The target is a helix-turn-helix transcriptional regulator from an unclassified Leucobacter.

Target sequence: MASIRDGLLALLSQGPAYGLLLRNELASRTGREAPLNVGQVYTTLERLLGAGLVSQDRDTADGLPRYVLTEQGREVAEAWLGTPAIDSASPWESMRFQVLLARSLPGVSSDELVQRYRAYWEQRRTSAGESLAEAARELLAAAAIEWLDRVSASSDAGEPVQMTRPPRGRPVSHGLR

Starting minibinder sequence: SIEEVEKAIEFVENLIDYIEYLLEEAKKAYKATDDPKKKAKYKRDQKTYRQDLKQMRGILKALEELLEELKQ

All structures and outcomes here are computed predictions rather than measurements, so real binding may differ.

What happens if we mutate the binder's leucine 15 to phenylalanine, aspartate 17 to glutamate and aspartate 52 to asparagine?

Prediction: The variant is a far poorer predicted binder, and the starting design remains the parent. In the parent's first helix, Leu15 rests against the target's Tyr42 and Leu64, and Asp17 grazes its Arg168. In the second, Asp52 forms a salt bridge with target Arg23. The variant cannot be placed reliably, so crowding at 15 and the lost charge at 52 are only possible causes.

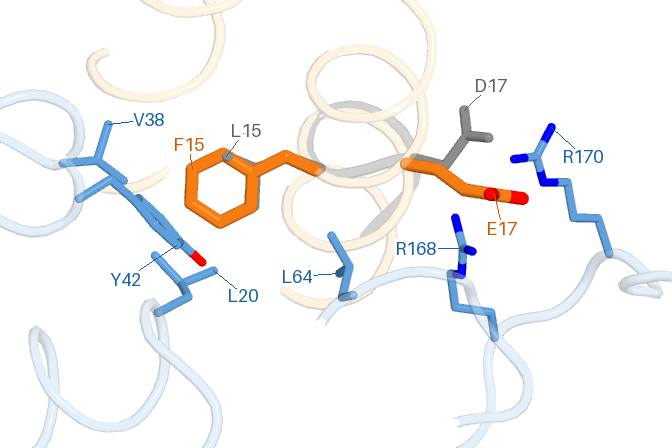
Leucine 15 to phenylalanine and aspartate 17 to glutamate, overlaid on the parent's pose near target Tyr42, Leu64 and Arg168, with old side chains gray, new ones orange and target residues blue. In every panel, a dashed line is a polar contact in that particular model; some don't hold up in repeat predictions, and the text doesn't count them.

What about tyrosine 18 to aspartate and leucine 22 to asparagine, both in the binder's first helix?

Prediction: The pair is predicted to stabilize the complex greatly, and this variant becomes the parent. Binder Tyr18 lies against the target's Leu20, Leu64 and Arg165. Its replacement hydrogen-bonds to the backbone of target Gly19 and Leu20 and forms a salt bridge with Arg165, while Asn22 keeps the leucine's contact with Leu20. The binder shifts, bringing its Phe11 against target Leu45, Glu46 and Leu49. A carboxylate suits backbone NH groups beside an arginine, which may explain the gain, although neither mutation is tested alone.

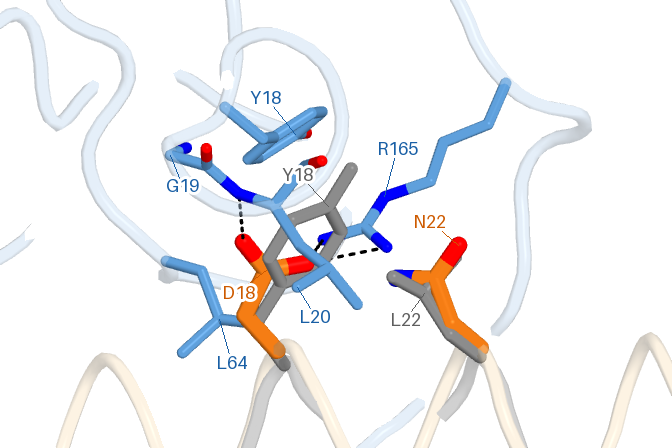
Tyrosine 18 to aspartate and leucine 22 to asparagine near target Gly19, Leu20 and Arg165, with the earlier binder overlaid on the variant's pose.

How does the binder fare with glutamate 20 to glutamine, asparagine 22 back to leucine and tyrosine 49 to phenylalanine?

Prediction: These mutations are predicted to destabilize the complex severely. They remove the charge that pairs binder Glu20 with target Arg170 and the hydroxyl with which binder Tyr49 can bond to target Asn24. They also alter the side chain at 22, beside target Leu20. With no dependable pose for the variant, the cause stays open.

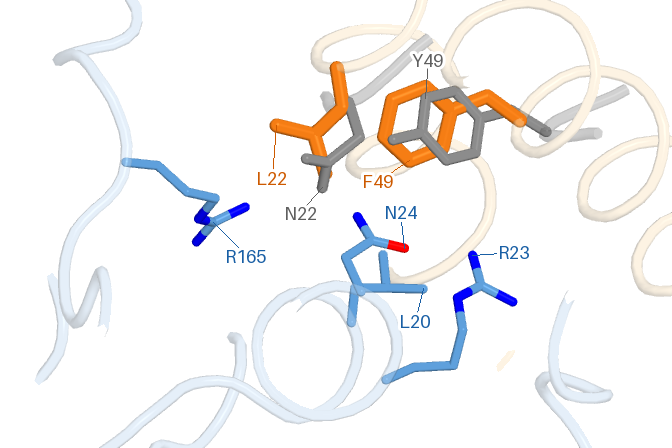
Asparagine 22 to leucine and tyrosine 49 to phenylalanine near target Leu20 and Asn24.

What does phenylalanine 11 to methionine do on its own?

Prediction: It gives a far better predicted binder and is carried forward. Binder Met11 touches the same target residues as the ring it replaces: Tyr42, Leu45, Glu46, Leu49 and Tyr67. Some contacts elsewhere even disappear, so the contacts alone do not explain the gain. Perhaps a flexible chain fits this largely nonpolar patch more comfortably than a rigid ring.

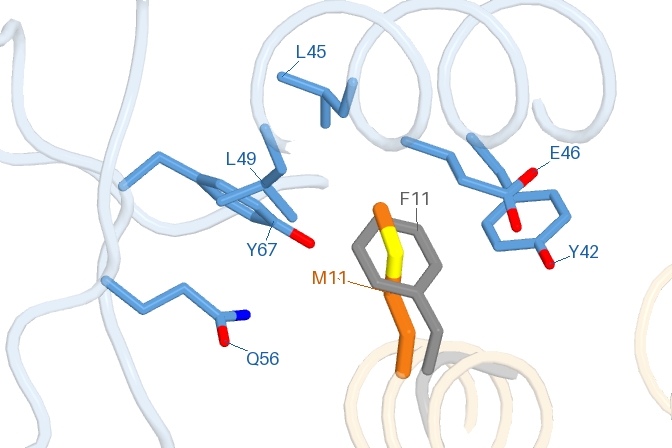
Phenylalanine 11 to methionine among target Tyr42, Leu45, Glu46, Leu49 and Tyr67.

What if we change aspartate 18 to threonine and aspartate 52 to glutamate?

Prediction: The result is a much poorer predicted binder, with no trustworthy pose. Threonine lacks the carboxylate that binder Asp18 offers to the target's backbone and Arg165. Binder Glu52 keeps its charge, but its extra length might disturb the pairing with target Arg23. Either could be responsible.

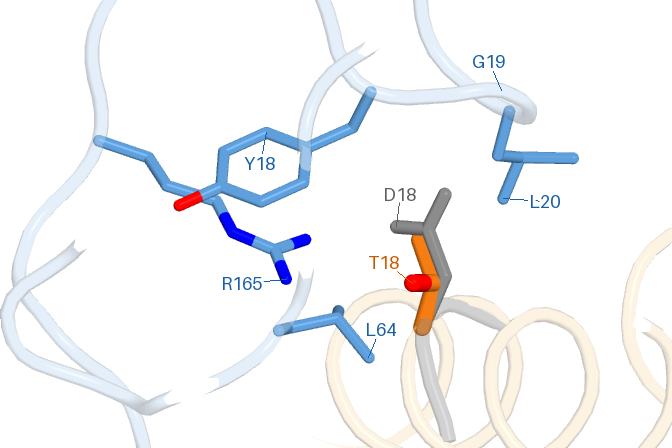
Aspartate 18 to threonine, overlaid on the parent's pose near target Gly19, Leu20 and Arg165.

What follows from alanine 8 to lysine, glutamine 55 to glutamate and methionine 56 to isoleucine?

Prediction: The combination is predicted to destabilize the complex. Binder Lys8 gains a salt bridge with target Glu46, which alanine only brushes, and Glu55 keeps the hydrogen bond to target Asn37. However, binder Met56 reaches both Val38 and Tyr42 on the target, whereas isoleucine reaches only Val38. That loss, or the new charge at 55, may outweigh the added bridge.

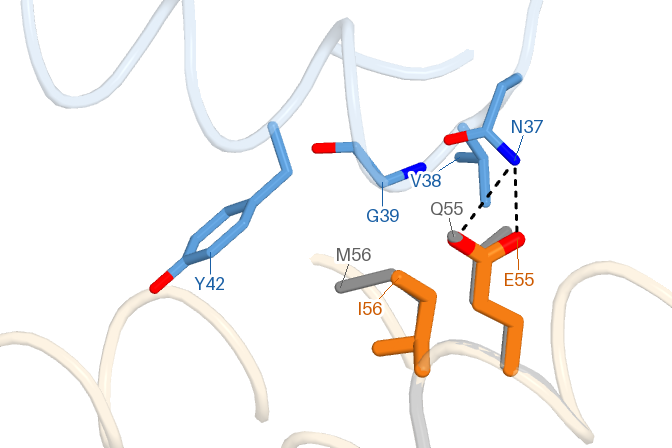
Glutamine 55 to glutamate and methionine 56 to isoleucine near target Asn37, Val38 and Tyr42.

How about leucine 15 to glutamine alone?

Prediction: This mutation is predicted to destabilize the complex strongly. The side chain moves from target Val38 to Tyr42. Binder Met11 also loses target Leu49 and Tyr67, and binder Val12 loses target Tyr42. A polar amide probably sits badly in this nonpolar stretch and unsettles its neighbors.

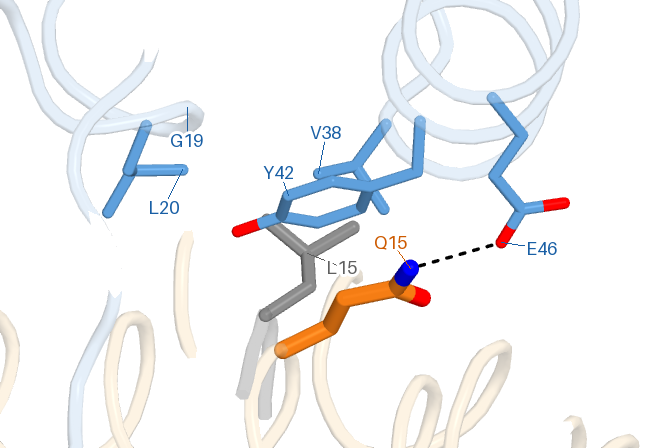
Leucine 15 to glutamine near target Leu20, Val38 and Tyr42.

What would you expect from isoleucine 19 to valine with tyrosine 21 to phenylalanine?

Prediction: This variant is a poorer predicted binder. Its Val19 still meets target Leu20, and its Phe21 still lies along target Arg165 and Arg168, but the tyrosine's hydrogen bond to the backbone of target Pro166 is gone. The cost could come from the missing hydroxyl or from the smaller side chain at 19.

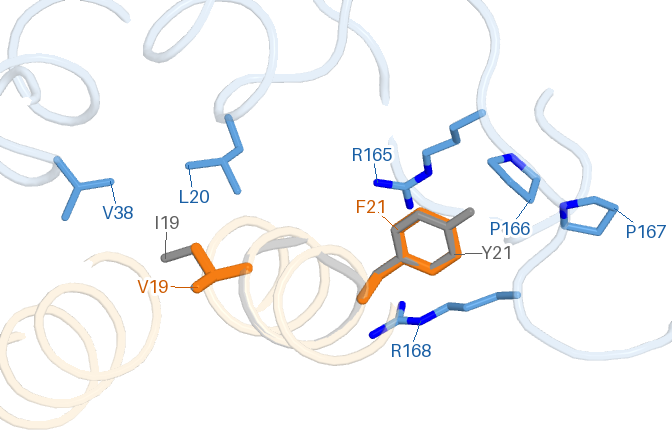
Isoleucine 19 to valine and tyrosine 21 to phenylalanine near target Leu20, Arg165, Pro166 and Arg168.

And aspartate 17 to glycine with tyrosine 49 to tryptophan?

Prediction: Together they are predicted to destabilize the complex greatly, and no clear pose emerges. In the parent, Asp17 hydrogen-bonds through its backbone to target Arg168, while Tyr49 touches target Leu20 and bonds to Asn24. Glycine may weaken the first helix, and tryptophan may be too bulky for the tyrosine's place.

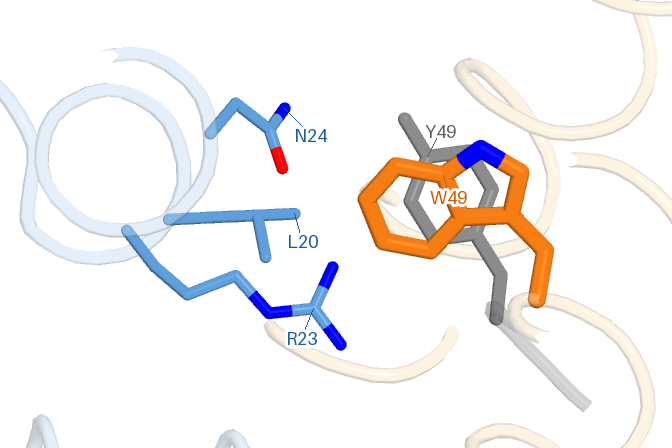
Tyrosine 49 to tryptophan near target Leu20, Arg23 and Asn24.

Where do alanine 8 to leucine and glutamate 10 to alanine take us?

Prediction: They yield a far poorer predicted binder. Its Leu8 leans on target Glu46, but Ala10 cannot replace the glutamate's salt bridge with target Arg58. Binder Met11 also loses target Tyr67, and binder Asp18 its bond to target Gly19. The missing bridge is a plausible cause, though the leucine may contribute.

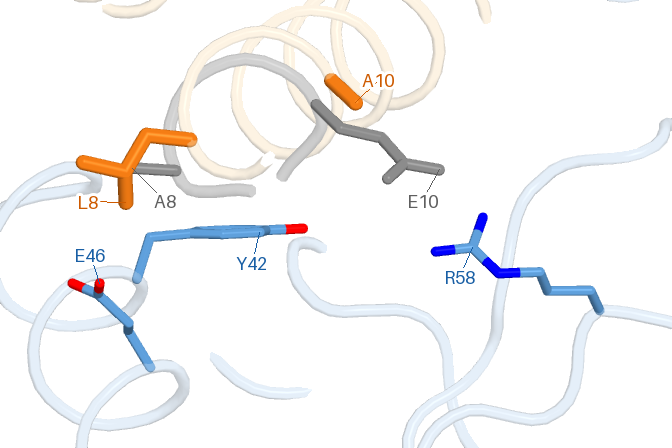
Alanine 8 to leucine and glutamate 10 to alanine near target Tyr42, Glu46 and Arg58.

What comes of combining alanine 8 to lysine, aspartate 18 to glutamate and aspartate 34 to serine?

Prediction: The predicted stability is about the same, and the parent stays. Binder Lys8 again pairs with target Glu46. Binder Glu18 gives up the salt bridge with target Arg165 but bonds to the target backbone at Leu21 as well as Gly19 and Leu20. Position 34, in the binder's loop, makes no lasting target contact with either side chain.

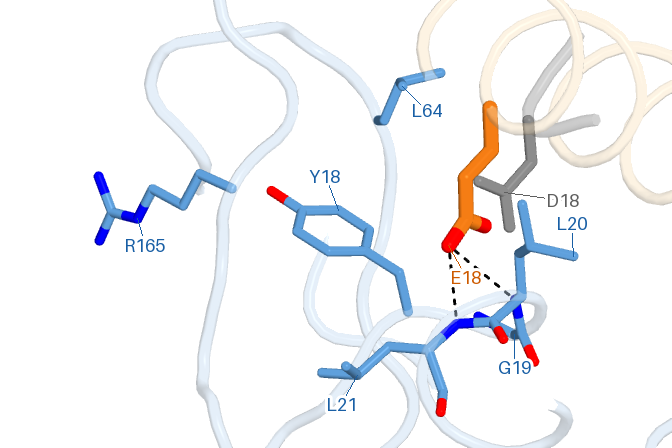
Aspartate 18 to glutamate near target Gly19, Leu20, Leu21 and Arg165.

What, then, does aspartate 18 to glutamate do by itself?

Prediction: It makes a comparable predicted binder and is not kept. Again the Arg165 bridge is traded for a bond to the backbone of target Leu21 and contact with the target's own Tyr18. Both acids engage the backbone at Gly19 and Leu20, which suggests that this shared interaction matters more than side-chain length.

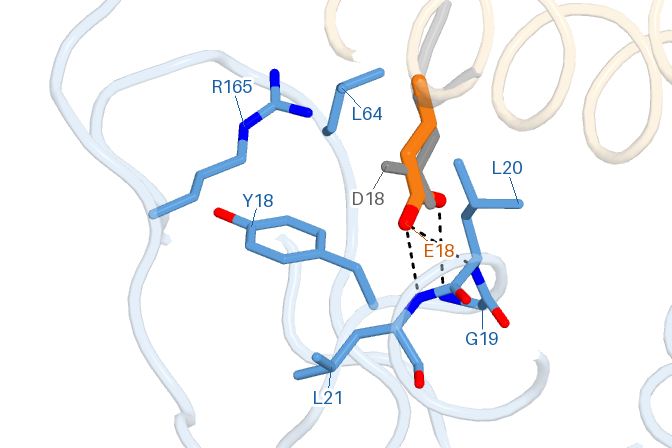
Aspartate 18 to glutamate near target Tyr18, Gly19, Leu20 and Leu21.

What is the effect of threonine 48 to glutamine, in the binder's second helix?

Prediction: Predicted binding is essentially unchanged, so the threonine stays. Both side chains rest on Pro35 in a target loop, and the longer amide finds no new partner. This contact appears to tolerate either shape.

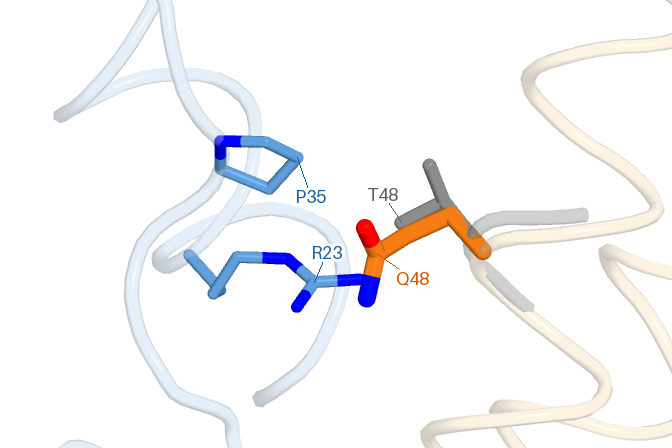
Threonine 48 to glutamine near target Arg23 and Pro35.

How do leucine 15 to glutamate, aspartate 17 to asparagine and tyrosine 49 to phenylalanine play out?

Prediction: They are predicted to destabilize the complex severely, and the binder sits differently. Its Glu15 leaves target Val38 and hydrogen-bonds to Tyr42 and Tyr67. Binder Asn17 loses target Arg168, and binder Phe49 loses target Leu20 and Asn24. A charge at 15 may favor another pose because it needs polar partners, but the other mutations could share the blame.

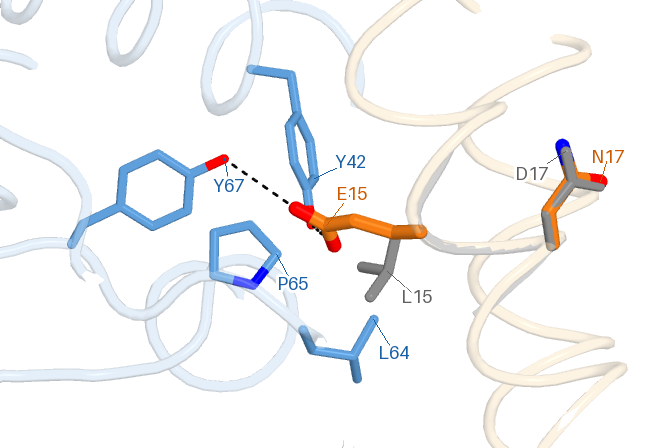
Leucine 15 to glutamate and aspartate 17 to asparagine near target Tyr42, Pro65 and Tyr67, with the parent overlaid on the variant's pose.

What if aspartate 18 to glutamate comes with isoleucine 19 to methionine and tyrosine 21 to phenylalanine?

Prediction: This is a much poorer predicted binder, whose placement is uncertain. Since binder Glu18 is tolerated alone, suspicion falls on replacing Ile19 against target Leu20, on removing the Tyr21 hydroxyl near target Pro166, or on the combination.

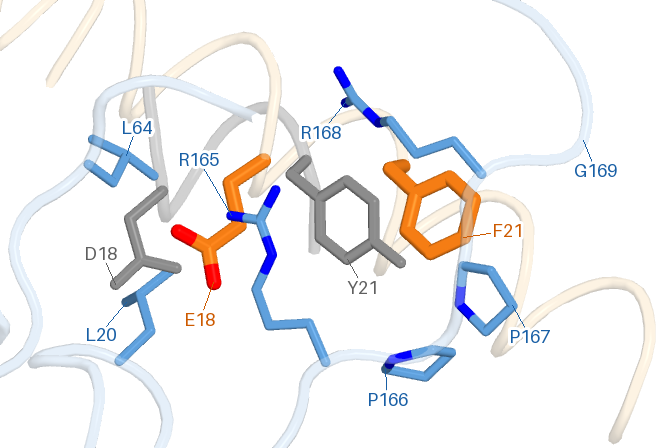
Aspartate 18 to glutamate and tyrosine 21 to phenylalanine near target Leu20, Arg165, Pro166 and Arg168.

What happens with valine 12 to alanine, asparagine 14 to aspartate and aspartate 17 to glutamate?

Prediction: These mutations are predicted to stabilize the complex, and all are kept. Binder Ala12 retains the contact with target Tyr42. Binder Asp14 exchanges the asparagine's contact with target Leu64 for a salt bridge with Arg58. Binder Glu17 now touches target Leu64 and replaces a backbone hydrogen bond to Arg168 with a salt bridge. Binder Lys7 and the Ala8 backbone gain hydrogen bonds to target Gln56 and Tyr42, respectively, though the lysine nears the like charge of Arg58. Matching acids to arginines plausibly helps, but no single mutation can be credited.

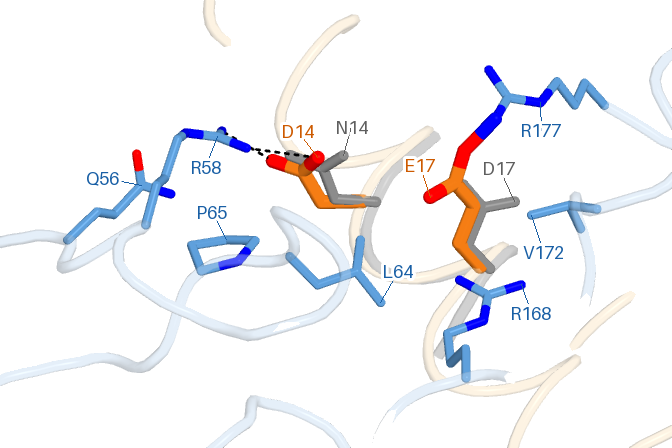
Asparagine 14 to aspartate and aspartate 17 to glutamate near target Arg58, Leu64 and Arg168.

This variant is the best overall and a far better predicted binder than the starting design. It carries Met11, Ala12, Asp14, Glu17, Asp18 and Asn22.

Final sequence: SIEEVEKAIEMAEDLIEDIEYNLEEAKKAYKATDDPKKKAKYKRDQKTYRQDLKQMRGILKALEELLEELKQ

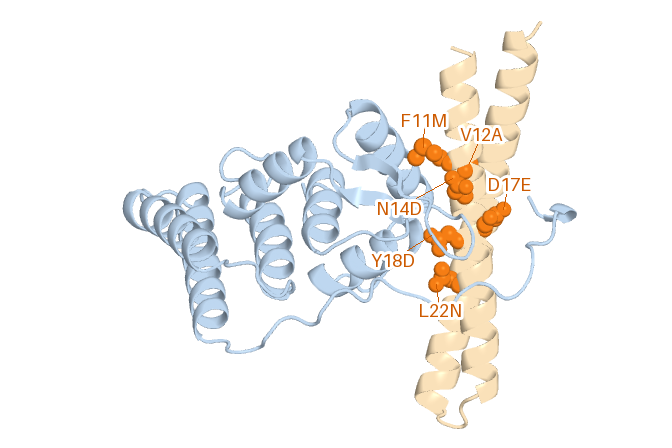
The whole final complex, with the target pale blue, the binder pale orange and side chains that differ from the start as orange spheres.

So what does this target want from a binder? The predictions favor a nonpolar center, with methionine rather than phenylalanine at binder position 11, against target Leu45, Leu49 and Tyr67. The binder's Leu15, Ile19 and Met56 cover the target's Leu20, Val38 and Tyr42.

Around that center they favor acids. Aspartate or glutamate at binder position 18 meets the target backbone at Gly19 and Leu20, with binder Asn22 nearby. Acids at binder positions 10 and 14 face target Arg58, and those at 17 and 52 face Arg168 and Arg23. Binder Tyr21 lies along target Arg165 and Arg168, while binder Tyr49 and Gln55 hydrogen-bond to target Asn24 and Asn37.

The clearest thing to avoid is a polar side chain at binder position 15. The predictions also disfavor variants that remove the acids at 10, 17, 18 or 52, or replace the tyrosines at 21 or 49, although those warnings rest on mutations made in combination.